Designing a minibinder against a DUF3892 domain-containing protein

The target, a DUF3892 domain-containing protein from unclassified Nitrososphaerota, or possibly one domain of it, has this sequence: MGEKWADYLVSAVEYGPGRRIERVMQHEDTGGELGEGTVIDRSTLASNISRGVRYATVFDASSKWRLGEAIRCHRVGSGNAIRTDENRAEYDHLGMLPELK

The starting design is a 65-residue minibinder with this sequence: NSNYEALDRLAESAARMLHLDGFESDDIEEIKVVQKENGMSNFEESDLDYVARVALEHLQRLRAQ

The two are predicted to dock like this:
Amino acid sequence: MGEKWADYLVSAVEYGPGRRIERVMQHEDTGGELGEGTVIDRSTLASNISRGVRYATVFDASSKWRLGEAIRCHRVGSGNAIRTDENRAEYDHLGMLPELK
Amino acid sequence: NSNYEALDRLAESAARMLHLDGFESDDIEEIKVVQKENGMSNFEESDLDYVARVALEHLQRLRAQ
Repeated sequence: MGEKWADYLVSAVEYGPGRRIERVMQHEDTGGELGEGTVIDRSTLASNISRGVRYATVFDASSKWRLGEAIRCHRVGSGNAIRTDENRAEYDHLGMLPELK
Repeated sequence: NSNYEALDRLAESAARMLHLDGFESDDIEEIKVVQKENGMSNFEESDLDYVARVALEHLQRLRAQ
């Protein structure tokens, strides 16, 4: 029986001006090995999180994928920050994910 | 060697993040603490050590420019 971590797992991120997320690579979390990913933009990611879709970071390490941290949308002033649970940044921050290429 | 390729990419990402965040230490153990606080808490210790060491090399180059 596979263990599901989230609904989607994010493996890479592209930041634009001001460290704002532009795009991420997401994968469906099937509880097994990661399949082919899909690139989505920031507005889609934020909308999915606000609708209750569960997201977490995932890292490729030593020929296997390792769970990172849950991703949350946090209100900052009149906007929001998309960030992992463990940091307190007031800007977009998905930790040490590789850059999307 | 695909194992080291993935860790090398991660080390480059870690170095950029540390540099942008203003991290000024050269201490491998401090880098590993930051790695764990930034999503790498589930990594094997040997992988954390490798990533930290390679990241420090990149970070020193970034600081020198």

The site on the target takes in the strand residues Y15, R19, F59 to A61 and R66 to E69, together with the loop residues S62, E86, N87, Y91, H93, G95 to E99 and K101. It offers a mixture of aromatic, aliphatic and charged side chains. All structures here are computed, and each effect comes from comparing predicted interfaces, with nothing measured. Every substitution is made in the binder, on the best design so far.

Trial 1 changes N to Y at position 3 in the opening loop, and L to F at positions 7 and 10 in helix 1. Predicted binding is reduced. Neither the starting design nor this more aromatic variant has a reliable placement on the target, so contacts cannot explain the difference. The starting design is kept.

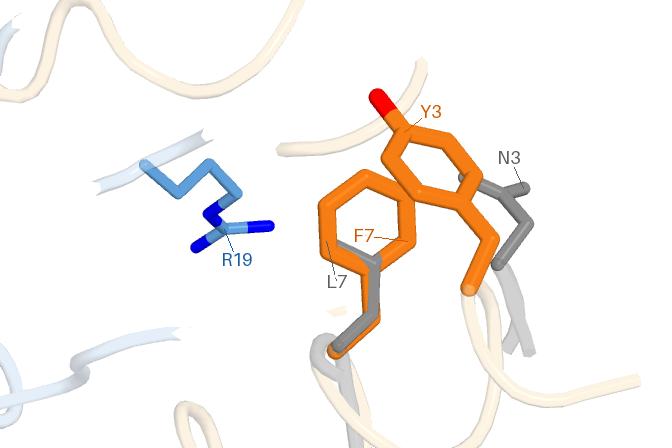
N to Y at 3 and L to F at 7 with target R19, the old binder laid onto the new pose; old side chains are gray, new ones orange and target residues blue. These views use one predicted model apiece and draw its polar contacts as dashes; the text goes by what most predictions agree on, which may be fewer bonds.

Trial 2 tries L to K at position 10, and predicted binding is reduced. A positive charge replaces a hydrophobic side chain in helix 1, but the placement stays uncertain and the substitution is dropped.

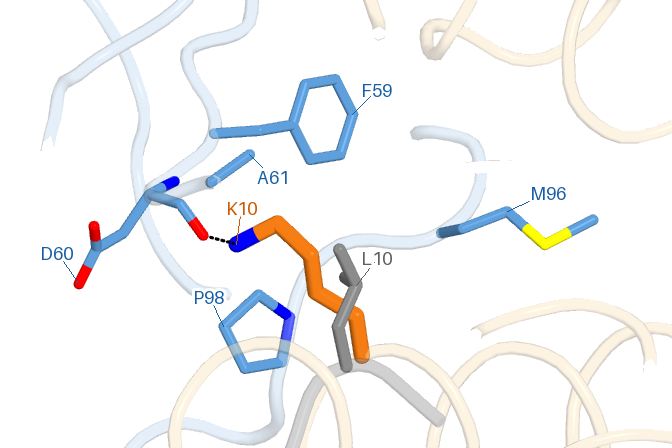
L to K at 10, with target F59, D60, A61, M96 and P98.

In trial 3, S to L at position 13 reduces predicted binding. Helix 1 trades a small hydroxyl for a larger, greasy group, with no dependable contacts to interpret before or after. Serine stays.

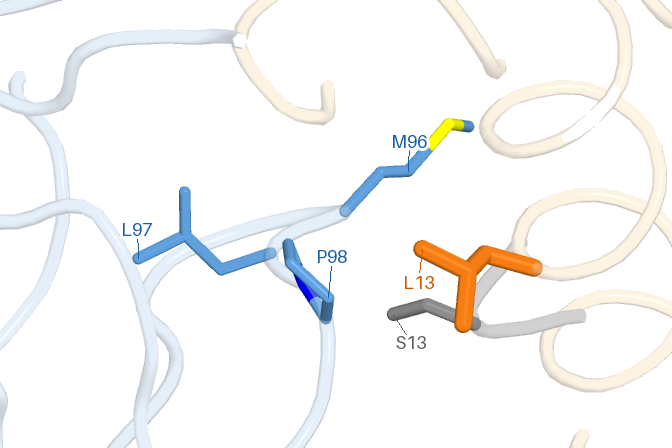
S to L at 13, with target M96, L97 and P98.

Trial 4 substitutes Q to R at position 35, in helix 2. Predicted binding is reduced. The added charge leaves the binder's placement unresolved, and glutamine is retained.

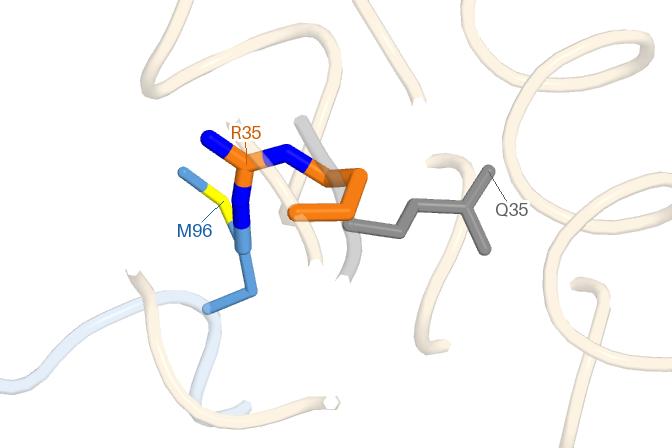
Q to R at 35, with target M96.

Trial 5 combines A to S at position 6, E to D at position 37 and F to D at position 43, and predicted binding is reduced. These lie in helix 1, helix 2 and the following loop, respectively. Without a trustworthy complex the cause is unclear, and all are discarded.

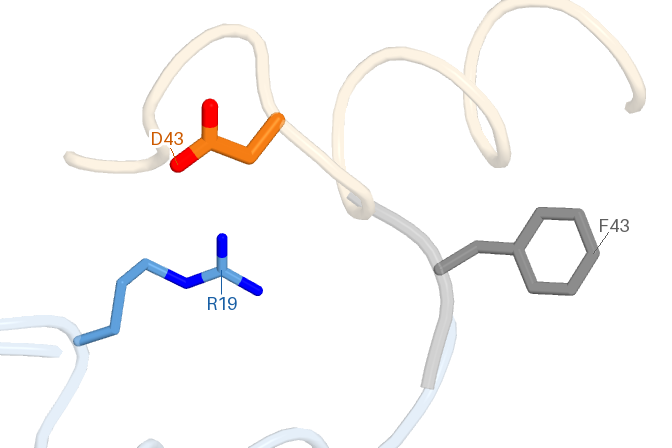
F to D at 43 with target R19, the old binder laid onto the new pose.

With S to Y at position 13, E to D at position 37 and N to A at position 38, trial 6 reduces predicted binding. Helix 1 gains a ring and helix 2 has two side chains shortened, but no convincing pose emerges. None is kept.

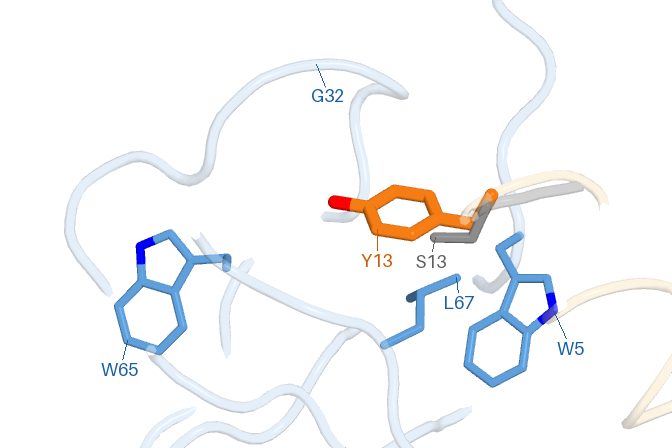
S to Y at 13 with target W5, G32, W65 and L67, the old binder laid onto the new pose.

Trial 7 makes L to Y at position 7, A to Y at position 14 and Q to L at position 35. Predicted binding is reduced. Extra aromatic and hydrophobic surface on the first two helices does not settle the binder on the target, and the set is dropped.

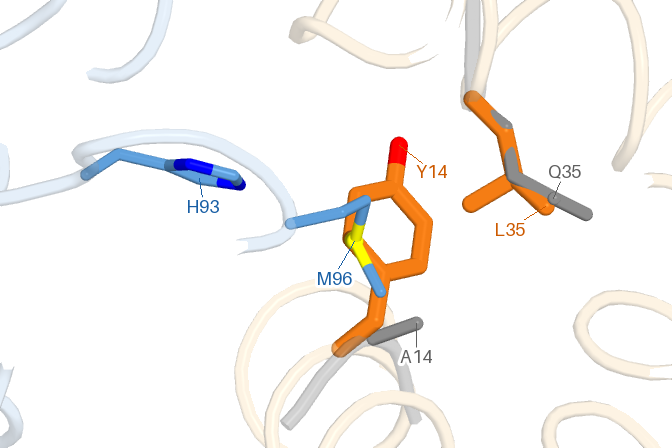
A to Y at 14 and Q to L at 35 with target H93 and M96, the old binder laid onto the new pose.

Trial 8 brings A to Y at position 14, L to W at position 18 and D to G at position 47, and predicted binding is reduced. The rings go into helix 1 and the flexible glycine into helix 3. The starting design stays, although comparisons between such uncertain complexes say little about individual positions.

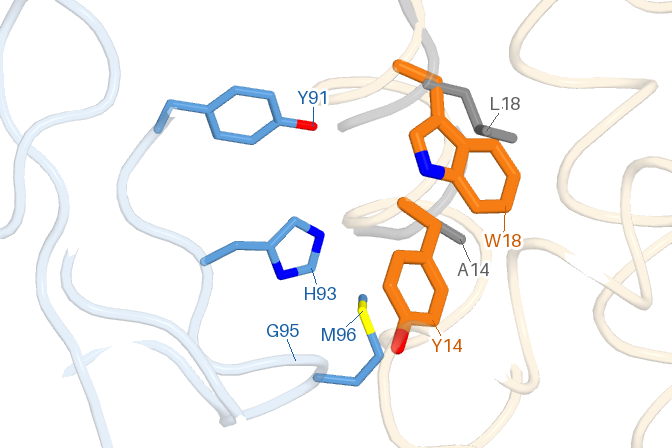
A to Y at 14 and L to W at 18 with target Y91, H93, G95 and M96, the old binder laid onto the new pose.

Trial 9 changes N to G at position 1, V to R at position 34 and V to A at position 54. Predicted binding is greatly improved, and the binder now has a well-defined placement. Its new R34, in helix 2, only grazes target M96, while G1 at the terminus and A54 in helix 3 make no consistent target contact. The effect may be indirect, perhaps through how the helices sit together, and no single substitution can be credited. This becomes the best design so far.

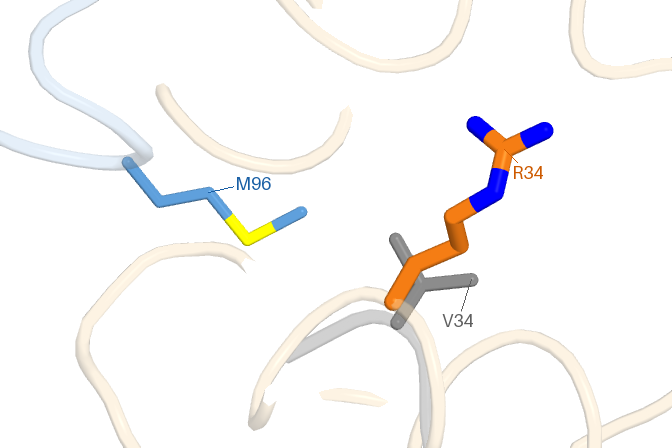
V to R at 34, with target M96.

In trial 10, L to T at position 10 improves predicted binding. The leucine in helix 1 rests against target F59 and P98, whereas threonine keeps only F59. Losing a contact does not itself explain a gain, but the shorter side chain may let the helix seat more comfortably. T10 is carried forward.

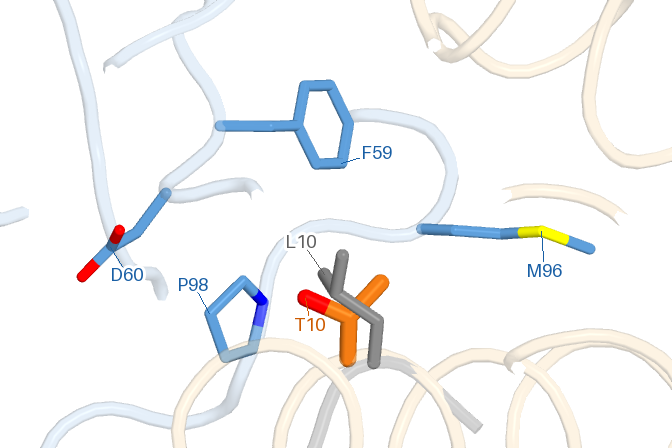
L to T at 10, with target F59, D60, M96 and P98.

Trial 11 tests F to D at position 43 alone. Predicted binding is sharply reduced. The binder's loop phenylalanine lies against target F59, A61 and R66, and with aspartate the complex can no longer be modelled reliably. A negative charge might seem a good partner for R66, but it probably cannot replace the ring's broad nonpolar surface. F43 stays.

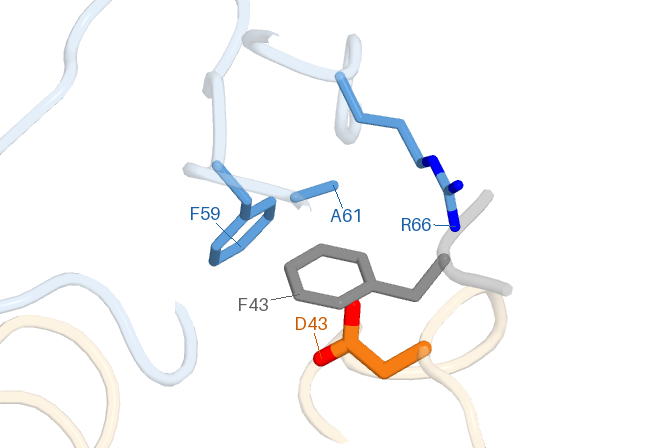
F to D at 43, with target F59, A61 and R66.

Trial 12 makes S to P at position 2, M to S at position 40 and E to D at position 44, and predicted binding is greatly reduced. Of these loop residues, S2 has no regular target contact, M40 nestles against target F59 and M96, and E44 forms a salt bridge with target R66. The variant loses its defined pose and is discarded. Serine's lack of hydrophobic bulk or aspartate's shorter reach could be responsible, but the trial cannot separate them or clear the proline.

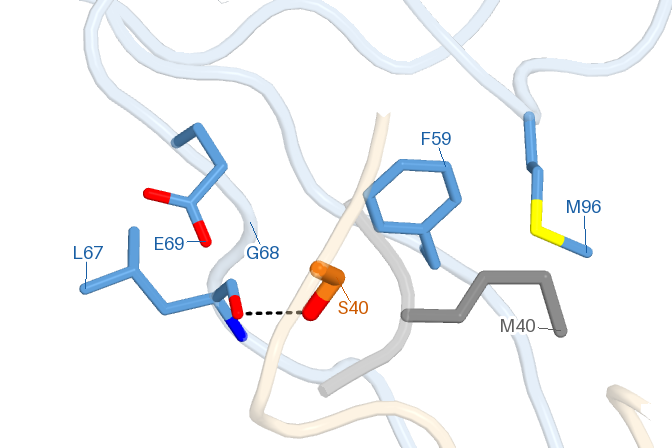
M to S at 40, with target F59, L67, G68, E69 and M96.

Trial 13 alters helix 1 with R to K at position 9, R to Q at position 16 and M to K at position 17. Predicted binding is reduced by a wide margin. Beforehand, R9 brushes target P98 and K101, R16 brushes E99, and M17 lies against Y15 and H93. Afterwards the placement is uncertain. Putting a charge where methionine meets aromatic rings is a plausible cost, though the arginines may matter too. All three revert.

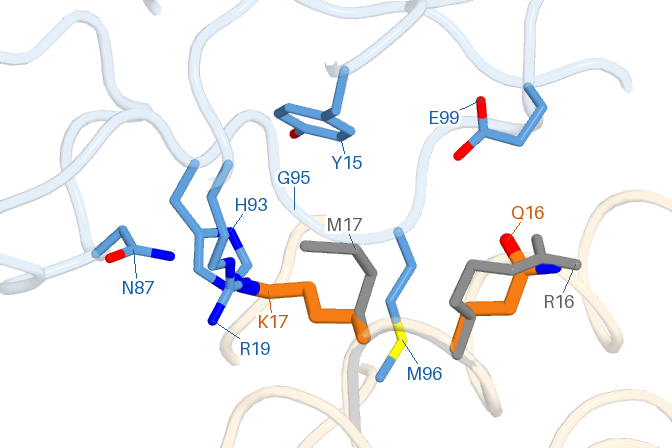
M to K at 17 and R to Q at 16 with target Y15, R19, N87, H93, G95, M96 and E99, the variant laid onto the earlier design's pose.

In trial 14, N to L at position 38 greatly reduces predicted binding. This helix 2 asparagine hydrogen-bonds to target N87, sits against G95 and M96, and makes a backbone-to-backbone hydrogen bond with M96. Leucine still touches G95 and M96 and adds H93, but the hydrogen bonds disappear. Although similar in size, it has no side-chain amide and may also shift the backbone, so added nonpolar contact appears a poor exchange. N38 is retained.

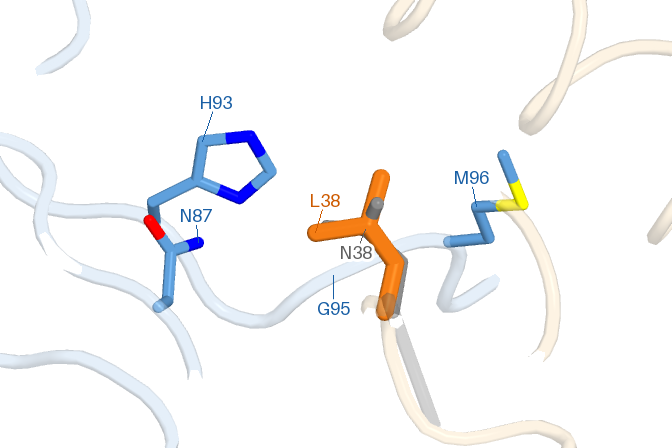
N to L at 38, with target N87, H93, G95 and M96.

Trial 15 substitutes L to W at position 7, and predicted binding is strongly reduced. Both side chains reach target A61 from helix 1, but with tryptophan the binder's A6 loses contact with target D60 and its F43 loses A61. The large ring seems to displace its neighbours while gaining no new partner. Leucine stays.

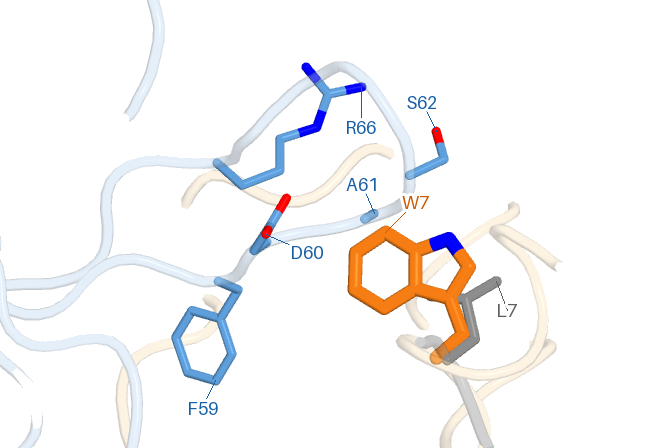
L to W at 7, with target F59, D60, A61, S62 and R66.

Trial 16 tries F to G at position 43. Predicted binding is greatly reduced. Glycine removes the side chain that meets target F59, A61 and R66, and the pose becomes unreliable. Since both neutral glycine and charged aspartate fare badly, the missing ring is the likely common cause. F43 is kept.

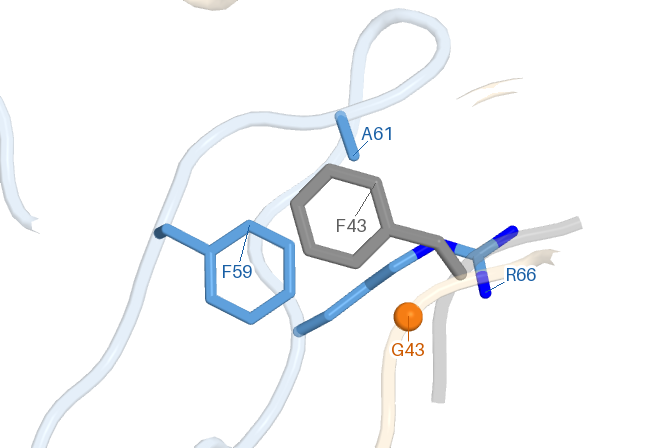
F to G at 43, with target F59, A61 and R66.

With R to A at position 9, A to V at position 14 and N to V at position 38, trial 17 sharply reduces predicted binding. R9 lightly touches target P98 and K101, A14 sits against M96, and N38 hydrogen-bonds to N87 and the M96 backbone. The variant has no dependable placement and is dropped. Losing asparagine fits the result of trial 14, but valine at 14 could also crowd M96.

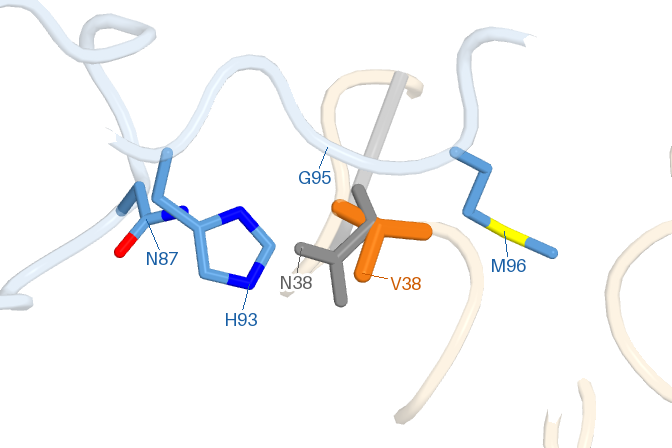
N to V at 38, with target N87, H93, G95 and M96.

Trial 18 changes A to P at position 6, and predicted binding is improved. Proline touches target D60 just as alanine does, while farther along helix 1 the backbone of binder L20 gains a hydrogen bond to target R19. Proline is often tolerated in a helix's first turn, and its rigidity may adjust how this helix lies across the site. The variant becomes the best design so far.

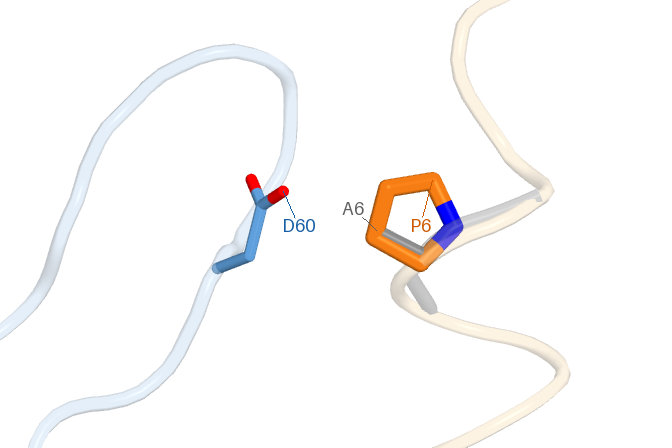
A to P at 6, with target D60.

Trial 19 combines R to W at position 9, A to V at position 14 and K to S at position 36. Predicted binding is greatly reduced. In the best design so far, R9 lies along target P98 and K101 and hydrogen-bonds to the E99 backbone, despite the like charge of K101. A14 meets M96, and K36 in helix 2 only skims E69 and E86. The variant has no secure pose and is discarded. Trial 17 also replaces R9 and introduces V14, so either could contribute, and neither is isolated.

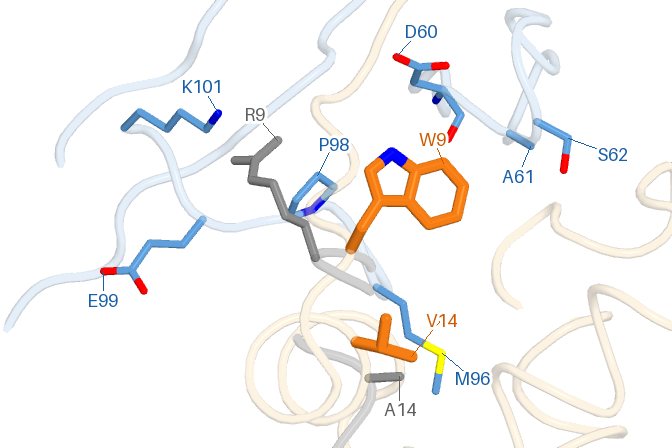
R to W at 9 and A to V at 14 with target D60, A61, S62, M96, P98, E99 and K101, the variant laid onto the earlier design's pose.

The best design overall is that of trial 18, carrying G1, P6, T10, R34 and A54. Its interface is confidently modelled, and its predicted binding is greatly improved over the start. Its sequence is: GSNYEPLDRTAESAARMLHLDGFESDDIEEIKVRQKENGMSNFEESDLDYVARAALEHLQRLRAQ

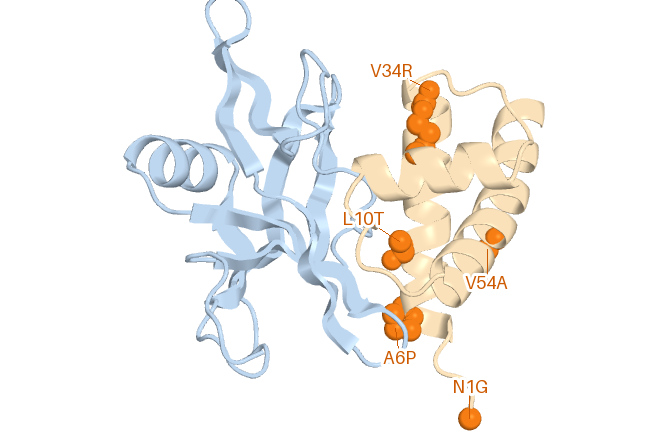
The whole final complex, with the target pale blue, the binder pale orange and side chains that differ from the start as orange spheres.

The predictions favor a binder that covers target F59 and M96 with well-fitted, mostly nonpolar side chains. Binder T10, M40 and F43 meet F59, while A14, L18, Q35, N38 and M40 surround M96. Single substitutions give the clearest support for an aromatic ring at 43, asparagine at 38, compact threonine at 10, leucine over tryptophan at 7 and proline at 6. The final model keeps N38's backbone hydrogen bond to M96, though not its bond to N87. G1, R34 and A54 are supported only as a group.

Around this centre, binder M17 rests against target H93, and the binder's R16, D21 and E44 form salt bridges with target E99, R19 and R66, respectively. Binder R9, S13 and N42 hydrogen-bond to the target backbone at E99, L97 and L67, while the backbones of L20 and N42 bond to target R19 and R66. These contacts suggest keeping complementary charges and hydrogen-bonding groups, though their individual worth is not established. The predictions disfavor removing the ring at 43, putting leucine at 38 or adding tryptophan's bulk at 7. Less certainly, they argue against enlarging A14, replacing R9, or exchanging M17 or M40 for a polar side chain.